Designing a minibinder for a putative Xre family DNA-binding protein

The starting design is a 93-residue minibinder that lays its first helix and fourth strand against a putative Xre family DNA-binding protein from Nocardia asteroids. All structures and binding effects here are computed, not measured, and may be mistaken.

Target sequence: MAEHSSMDDLRRERRSRPDFDAAEYEAGRAEAILAIELAQAIRELRLELGLTQTQLAERAGLRQPEISRLESGGGTPTIGMLERLAHALEVRFVARFEKFDAA

Starting binder: SKILYDPERLANLMAGLAKQVAKEAGVSASDYTSTPNPPSDEEIEEELEKKAPLYGEMTAKNKNGETVTIRFAIALDENGKLREIVIIITIES

Folding the sequences together gives this model.
């Protein structure tokens, strides 16, 4: 019979330790989740366009190993890389920064 | 397809991208005091039918006490394929 709660117990105990930094833990989780979701989105969009990883890399001005790493969840690209990837995947990506002063 | 047609995962992706844009614009994760406001499942289903943008909003305070509003929107085509991602970050003094 498998002990289904053993790892959950260890995780819960770890978060209760006095030196545990909850903000650092959540930030690390958030980055990992984004990397996984982004990897899957890039792969799905690439395959819908019928592109190889090499072809996507060429379109985005990147190298094939960088595409392979991103599709494996190996990190979060910079905004500049995201803009190039989006363009290569035929998705319009707009990120802008507005300083609002009430008119 | 998994991420592009799953409303919860799409919302997570959009919220994560919005946070990444905010981080590069100088609003670190440690300055945030609010959670993302992702599109609901119903909003995603309506977008697939109407091809209208989906959007969400979240707010945070940066280390200078300024309110930072992150608005994000996506647009899908008639087949539900992702066409556009817009992320707008507003700093209000």
């Amino acid at each position: 019979m498998a002990e289904h709660s053993s790892m959950d117990d260890l995780r819960r105990e770890r978060r209760s330790r006095p030196d545990f930094d909850a903000a650092e833990y959540e930030a690390g989780r958030a980055e990992a989740i984004l990397a996984i979701e982004l990897a899957q989105a890039i792969r799905e969009l690439r395959l819908e366009l019928g592109l190889t990883q090499t072809q996507l890399a060429e379109r985005a001005g990147l190298r094939q190993p960088e595409i392979s790493r991103l599709e494996s969840g190996g990190g979060t690209p910079t905004i500049g890389m995201l803009e190039r990837l989006a363009h290569a995947l035929e998705v319009r990506f707009v990120a802008r920064f507005e300083k609002f002063d009430a008119a | 397809s998994k991420i592009l047609y799953d409303p919860e995962r799409l919302a997570n992706l959009m919220a994560g991208l919005a946070k990444q844009v905010a981080k590069e614009a100088g609003v670190s994760a440690s300055d945030y005091t609010s959670t993302p406001n992702p599109p609901s499942d119903e909003e995603i289903e309506e977008e697939l039918e109407k091809k209208a943008p989906l959007y969400g909003e979240m707010t945070a305070k940066n280390k200078n006490g300024e309110t930072v509003t992150i608005r994000f929107a996506i647009a899908l085509d008639e087949n539900g394929k992702l066409r556009e991602i817009v992320i707008i970050i507003t700093i209000e003094s």

Binder strand 4 pairs with the target backbone from R92 to F100, while helix 1 covers target L34, L38, I79 and L82. Every swap is made in the binder, and each variant is compared with the template, the best design so far.

What do K2H near the N-terminus, A25E in helix 1 and I89M in strand 4 do?

Prediction: The modelled interaction is essentially unchanged, and the template stays. H2 rests more fully on target E44 than lysine does, but binder I3 loses target E37. E25 and M89 both preserve contact with target F97, and the strand pairing holds.

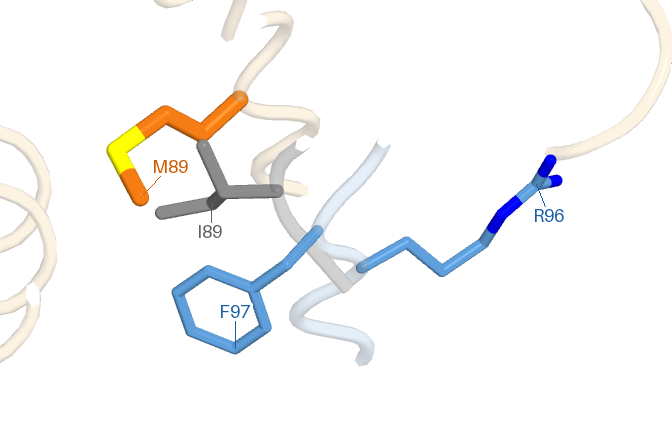
I89M beside target R96 and F97, with the old side chain gray, the new one orange and target residues blue. Here and below, any dashes link polar atoms that lie close in one sampled model; a bond that most other predictions lack is treated as absent in the text.

How does the binder fare with E24D in helix 1 and L82Y just before strand 4?

Prediction: It is expected to be a weaker binder and is dropped. E24 lies against target T78 and I79 and hydrogen-bonds to the I79 backbone, while binder L82 meets target V91. Aspartate may be too short or tyrosine too bulky, but the variant has no reliable pose to examine.

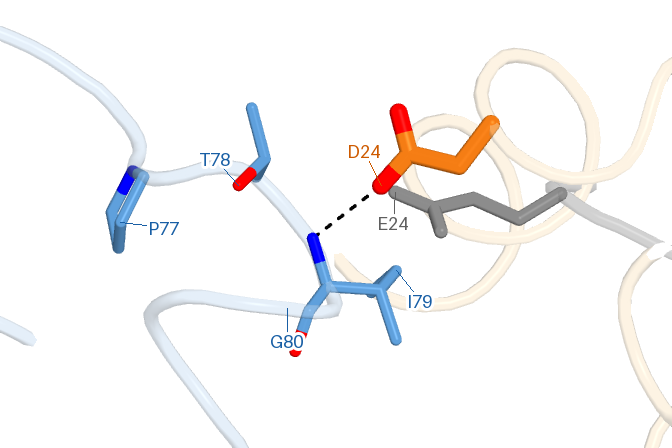
E24D with target P77, T78, I79 and G80.

What follows from L17I and Q20A in helix 1, with I87L in strand 4?

Prediction: The modelled interaction gets stronger, and all three swaps enter the template. L87 keeps its backbone bonds and its contact with target F93, and adds target A95. I17 loses target L34 and only grazes target L82, and A20 trades glutamine's contact with target T76 for light touches. Elsewhere, binder L13 and A15 gain target A41 and L34, and binder R9 forms a salt bridge with target E44. Hydrophobic repacking may explain the result, though no swap is isolated.

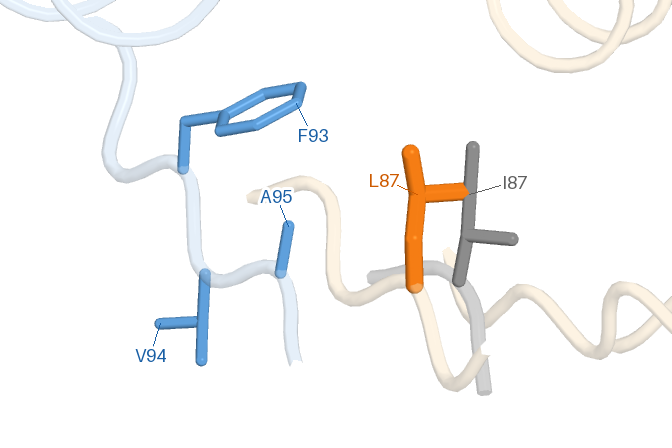
I87L with target F93, V94 and A95.

What happens when the loop swap A29S accompanies I89M?

Prediction: This is a large predicted loss, and neither is kept. In the template, A29 skims target A27 and E31, and I89 sits against target F97. The variant cannot be placed with confidence. Since I89M is tolerated in the earlier combination, the cause could be A29S or methionine's changed surroundings, which now include binder L87.

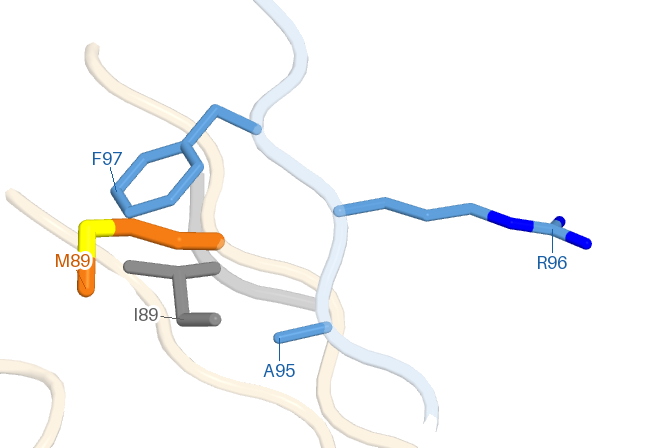
I89M with target A95, R96 and F97.

How do V68I in strand 3 and K81R in the following loop compare with the template?

Prediction: The pair is superior by the score and carries forward. K81 hardly reaches target E48, whereas R81 forms a salt bridge with it, plausibly helped by arginine's longer reach. Position 68 has no lasting target contact either way. The pose also shifts, bringing binder D41 against target M7.

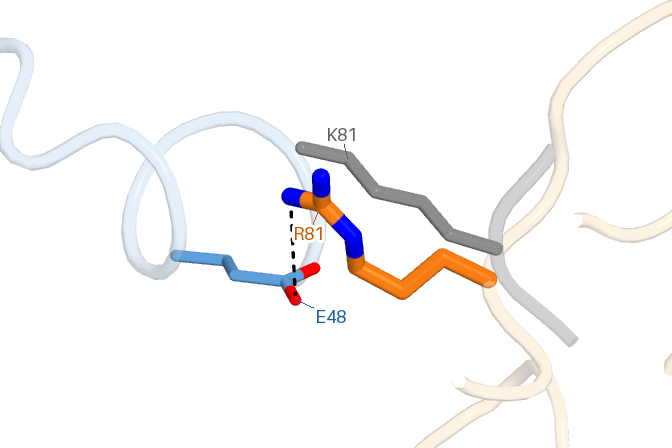
K81R with target E48, the old binder overlaid on the new pose.

What is the effect of the loop swaps Y32A and D41F?

Prediction: The modelled interaction gets weaker, so the template stands. Alanine gives up tyrosine's contacts with target I79, G80 and F97. D41 touches target M7 and forms a salt bridge with target R96, which the uncharged F41 merely brushes in a shifted pose. Lost packing and lost charge pairing could both contribute.

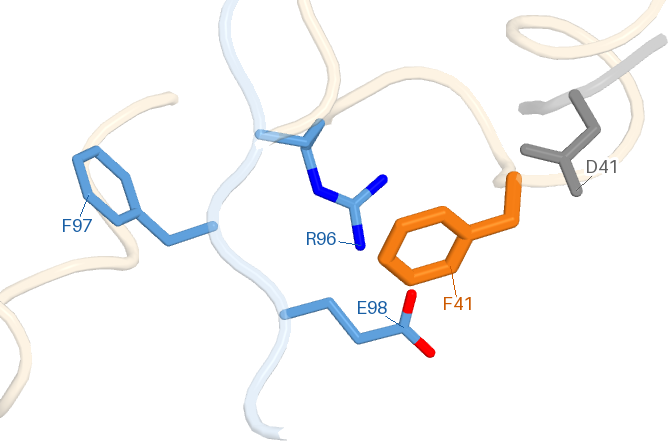
D41F with target R96, F97 and E98, the old binder overlaid on the new pose.

Where do Y55D in strand 2 and L82A in the loop before strand 4 leave the design?

Prediction: It is expected to be a much weaker binder and is set aside. Binder Y55 and L82 rest on target L10 and V91, respectively, and a charged aspartate and a small alanine would probably cover these nonpolar residues poorly. No dependable pose emerges to confirm this.

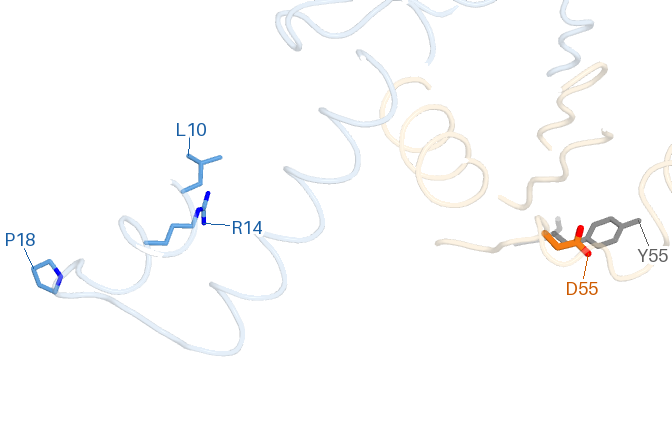
Y55D with target L10, R14 and P18.

What does L82Y do alone?

Prediction: It brings a large predicted loss, and leucine stays. L82 fits against target V91, while the tyrosine variant has no trustworthy pose. All variants with tyrosine or alanine here fare worse, suggesting a site suited to a medium aliphatic side chain, although only tyrosine is tested by itself.

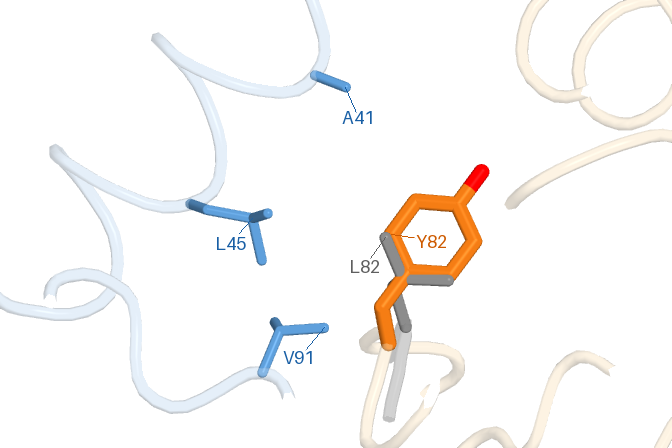
L82Y with target A41, L45 and V91.

What comes of K51E in a loop and I91T in strand 4?

Prediction: The variant is inferior by the score and is not kept. Position 51 has no persistent target contact, and T91 retains isoleucine's backbone bonds to target E98 and F100. As the pose moves, binder V86 gains target V94 and binder D41 loses target M7. These contacts do not clearly explain the result.

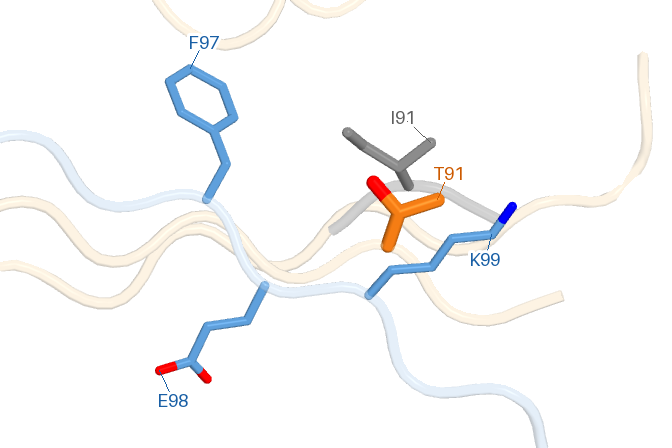
I91T with target F97, E98 and K99.

How does the design respond to N12H in helix 1 and P39Y in a loop?

Prediction: The modelled interaction weakens, and both are discarded. H12 still meets target E37 but lacks asparagine's hydrogen bond to target R29. Y39 loses proline's contact with target V94. The shifted pose brings binder K23 to target T76 and binder V86 to target V94, apparently without compensating.

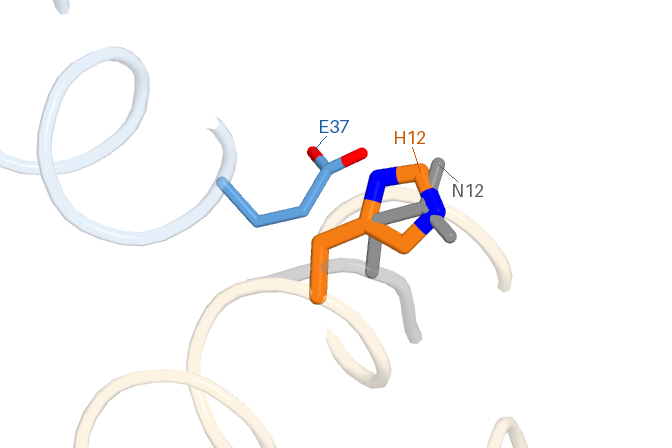
N12H with target E37, the old binder overlaid on the new pose.

What about G16A and A25L, both in helix 1?

Prediction: They give a predicted gain and join the template. With a shift in pose, A16 settles on target L34, which glycine scarcely touches. L25 reaches target F97, which A25 no longer steadily contacts. Both add nonpolar surface against hydrophobic residues, and alanine may also steady the helix.

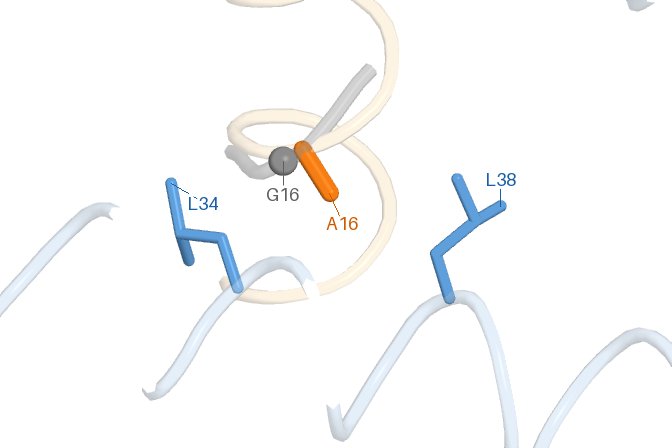
G16A with target L34 and L38.

What difference does the loop swap P36L make?

Prediction: The variant is about level by the score, so proline remains. P36 has no stable target contact, and leucine only grazes target F20, probably too lightly to matter.

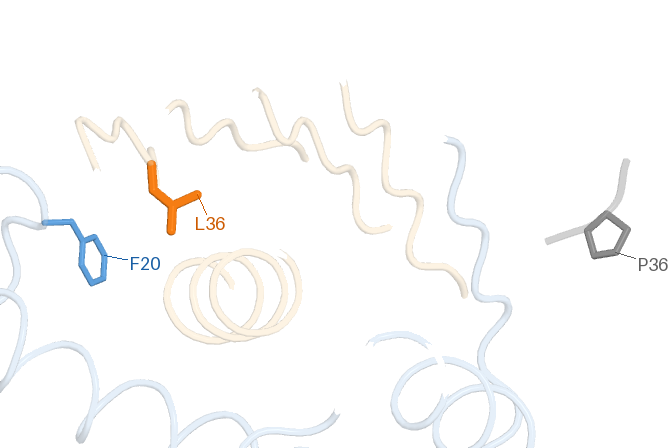
P36L with target F20, the old binder overlaid on the new pose.

How do K19L in helix 1 and I44L in helix 2 fare?

Prediction: The variant is expected to be a stronger binder and becomes the template. L19 gives up lysine's salt bridge with target E31 but still lies against that residue and adds target L34. Binder K23 now pairs with target E31 and hydrogen-bonds to target T76, and binder R9 bonds to target Q40. The helix may thus gain packing without sacrificing a charge pair. Position 44 has no regular target contact before or after.

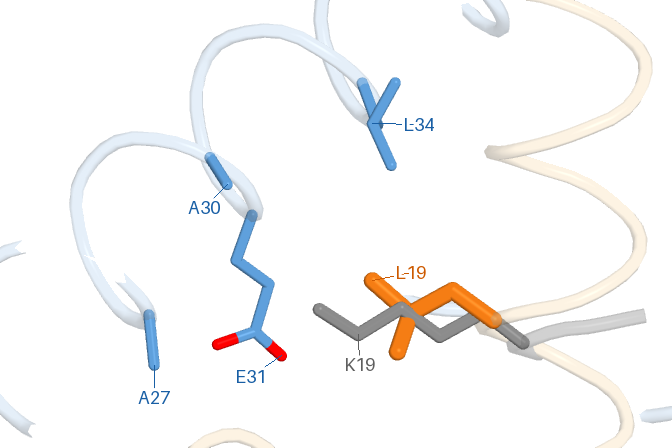
K19L with target A27, A30, E31 and L34.

What results from E8N and A16G in helix 1?

Prediction: The result is a predicted loss, and the template is retained. Neither residue at position 8 holds a target contact, while glycine loses most of alanine's contact with target L34. This again suggests a useful methyl group at 16, though E8N could contribute.

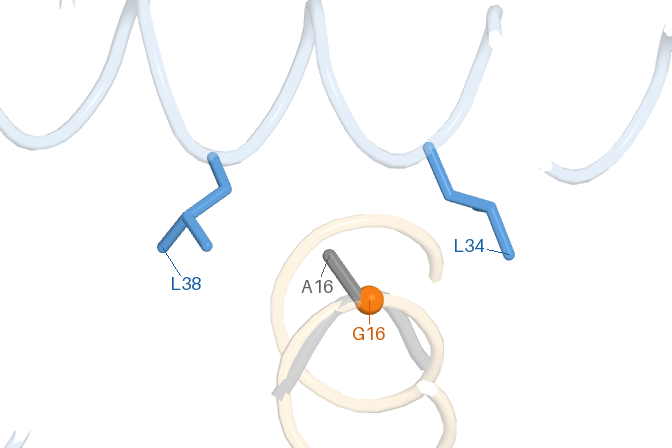
A16G with target L34 and L38.

How does V21Y in helix 1 affect the design?

Prediction: The modelled interaction gets far weaker, so valine stays. Tyrosine keeps valine's contact with target I79 and adds target F93, A95 and F97, but binder A20 loses target P77 and binder K23 loses its bond to target T76. The large ring may wedge the helix out of place despite touching more residues.

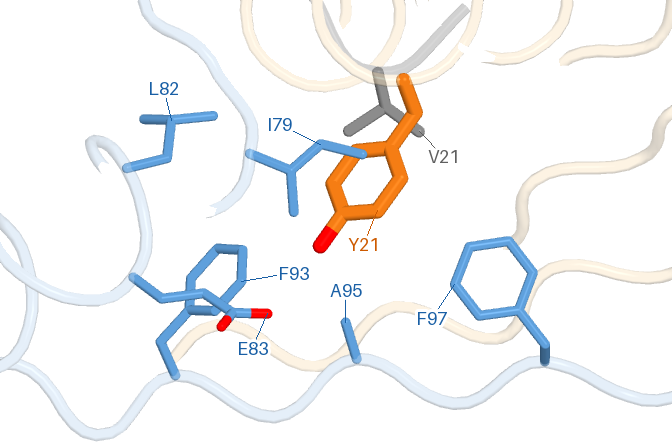
V21Y with target I79, L82, E83, F93, A95 and F97.

What happens with the loop swap D41H?

Prediction: Predicted binding is much the same, and the swap is not adopted. In this template D41 no longer has a consistent target contact, and histidine makes none either.

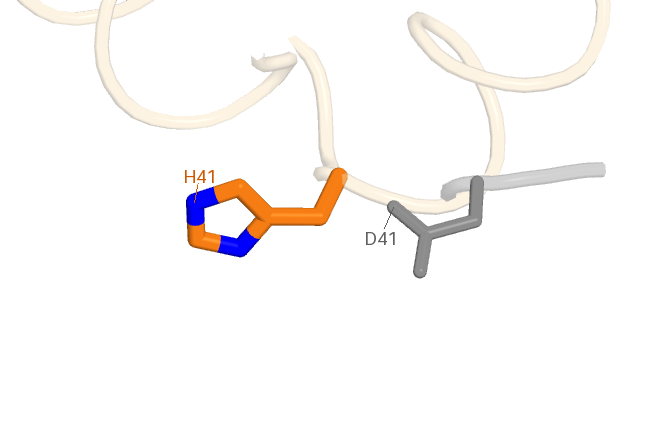
D41H, the old binder overlaid on the new pose, with no target residue near enough to draw.

What does L76V in strand 3 do?

Prediction: It is superior by the score and is kept. Neither side chain steadily touches the target, so the effect is presumably indirect, perhaps through the binder's own packing. Binder I3 gains target L45 and binder E47 gains a backbone hydrogen bond with target R92. However, hydrogen bonds to target Q40 and T76 disappear, and binder E43 nears the like-charged target E98. The contacts offer no clear explanation.

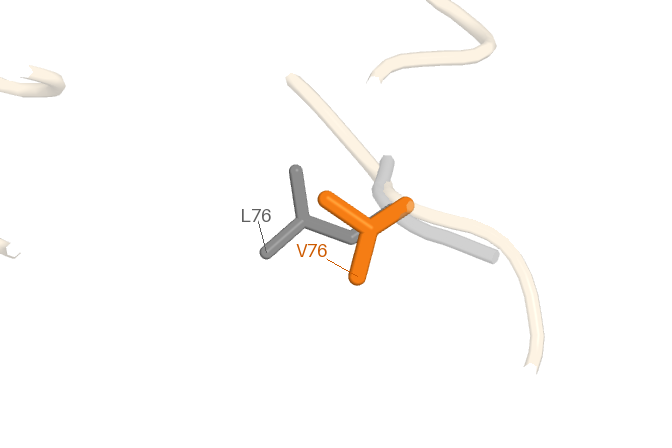
L76V, with no target residue near enough to draw.

This variant is the best overall, carrying G16A, L17I, K19L, Q20A, A25L, I44L, V68I, L76V, K81R and I87L. It has a confidently modelled interface and is expected to be a far stronger binder than the start.

Final binder: SKILYDPERLANLMAAIALAVAKELGVSASDYTSTPNPPSDEELEEELEKKAPLYGEMTAKNKNGETITIRFAIAVDENGRLREIVLIITIES

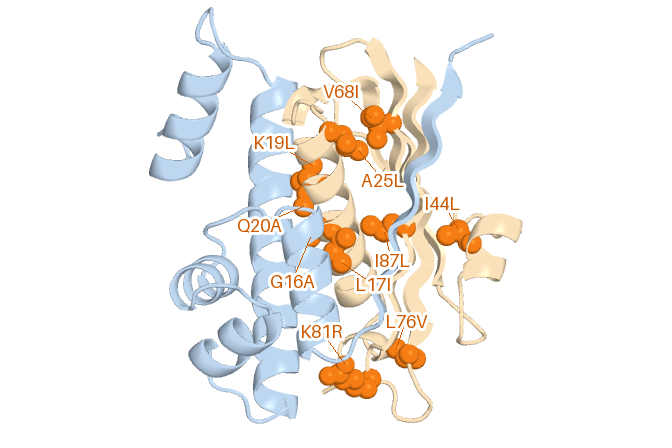
The final complex, with the target pale blue, the binder pale orange and side chains that differ from the start as orange spheres.

The predictions favor a binder strand, residues 83 to 93, paired with the target backbone from R92 to A102, with aliphatic I85, L87 and I89 covering target V91, F93, A95 and F97. Just before it, they favor arginine at 81 for target E48 and leucine at 82 for target V91.

Along binder helix 1, they favor nonpolar side chains sized to their sites: alanine at 16 and 20, valine at 21, and leucine at 13, 19 and 25. Around these, binder R9 and K23 pair with target E44 and E31, and binder E24 bonds to the target I79 backbone. Many of these preferences rest on grouped swaps or retained contacts. The clearest things to avoid are tyrosines at binder positions 21 and 82, while the grouped swaps also caution against shortening E24, returning to glycine at 16, or removing the aromatic rings of Y32 and Y55.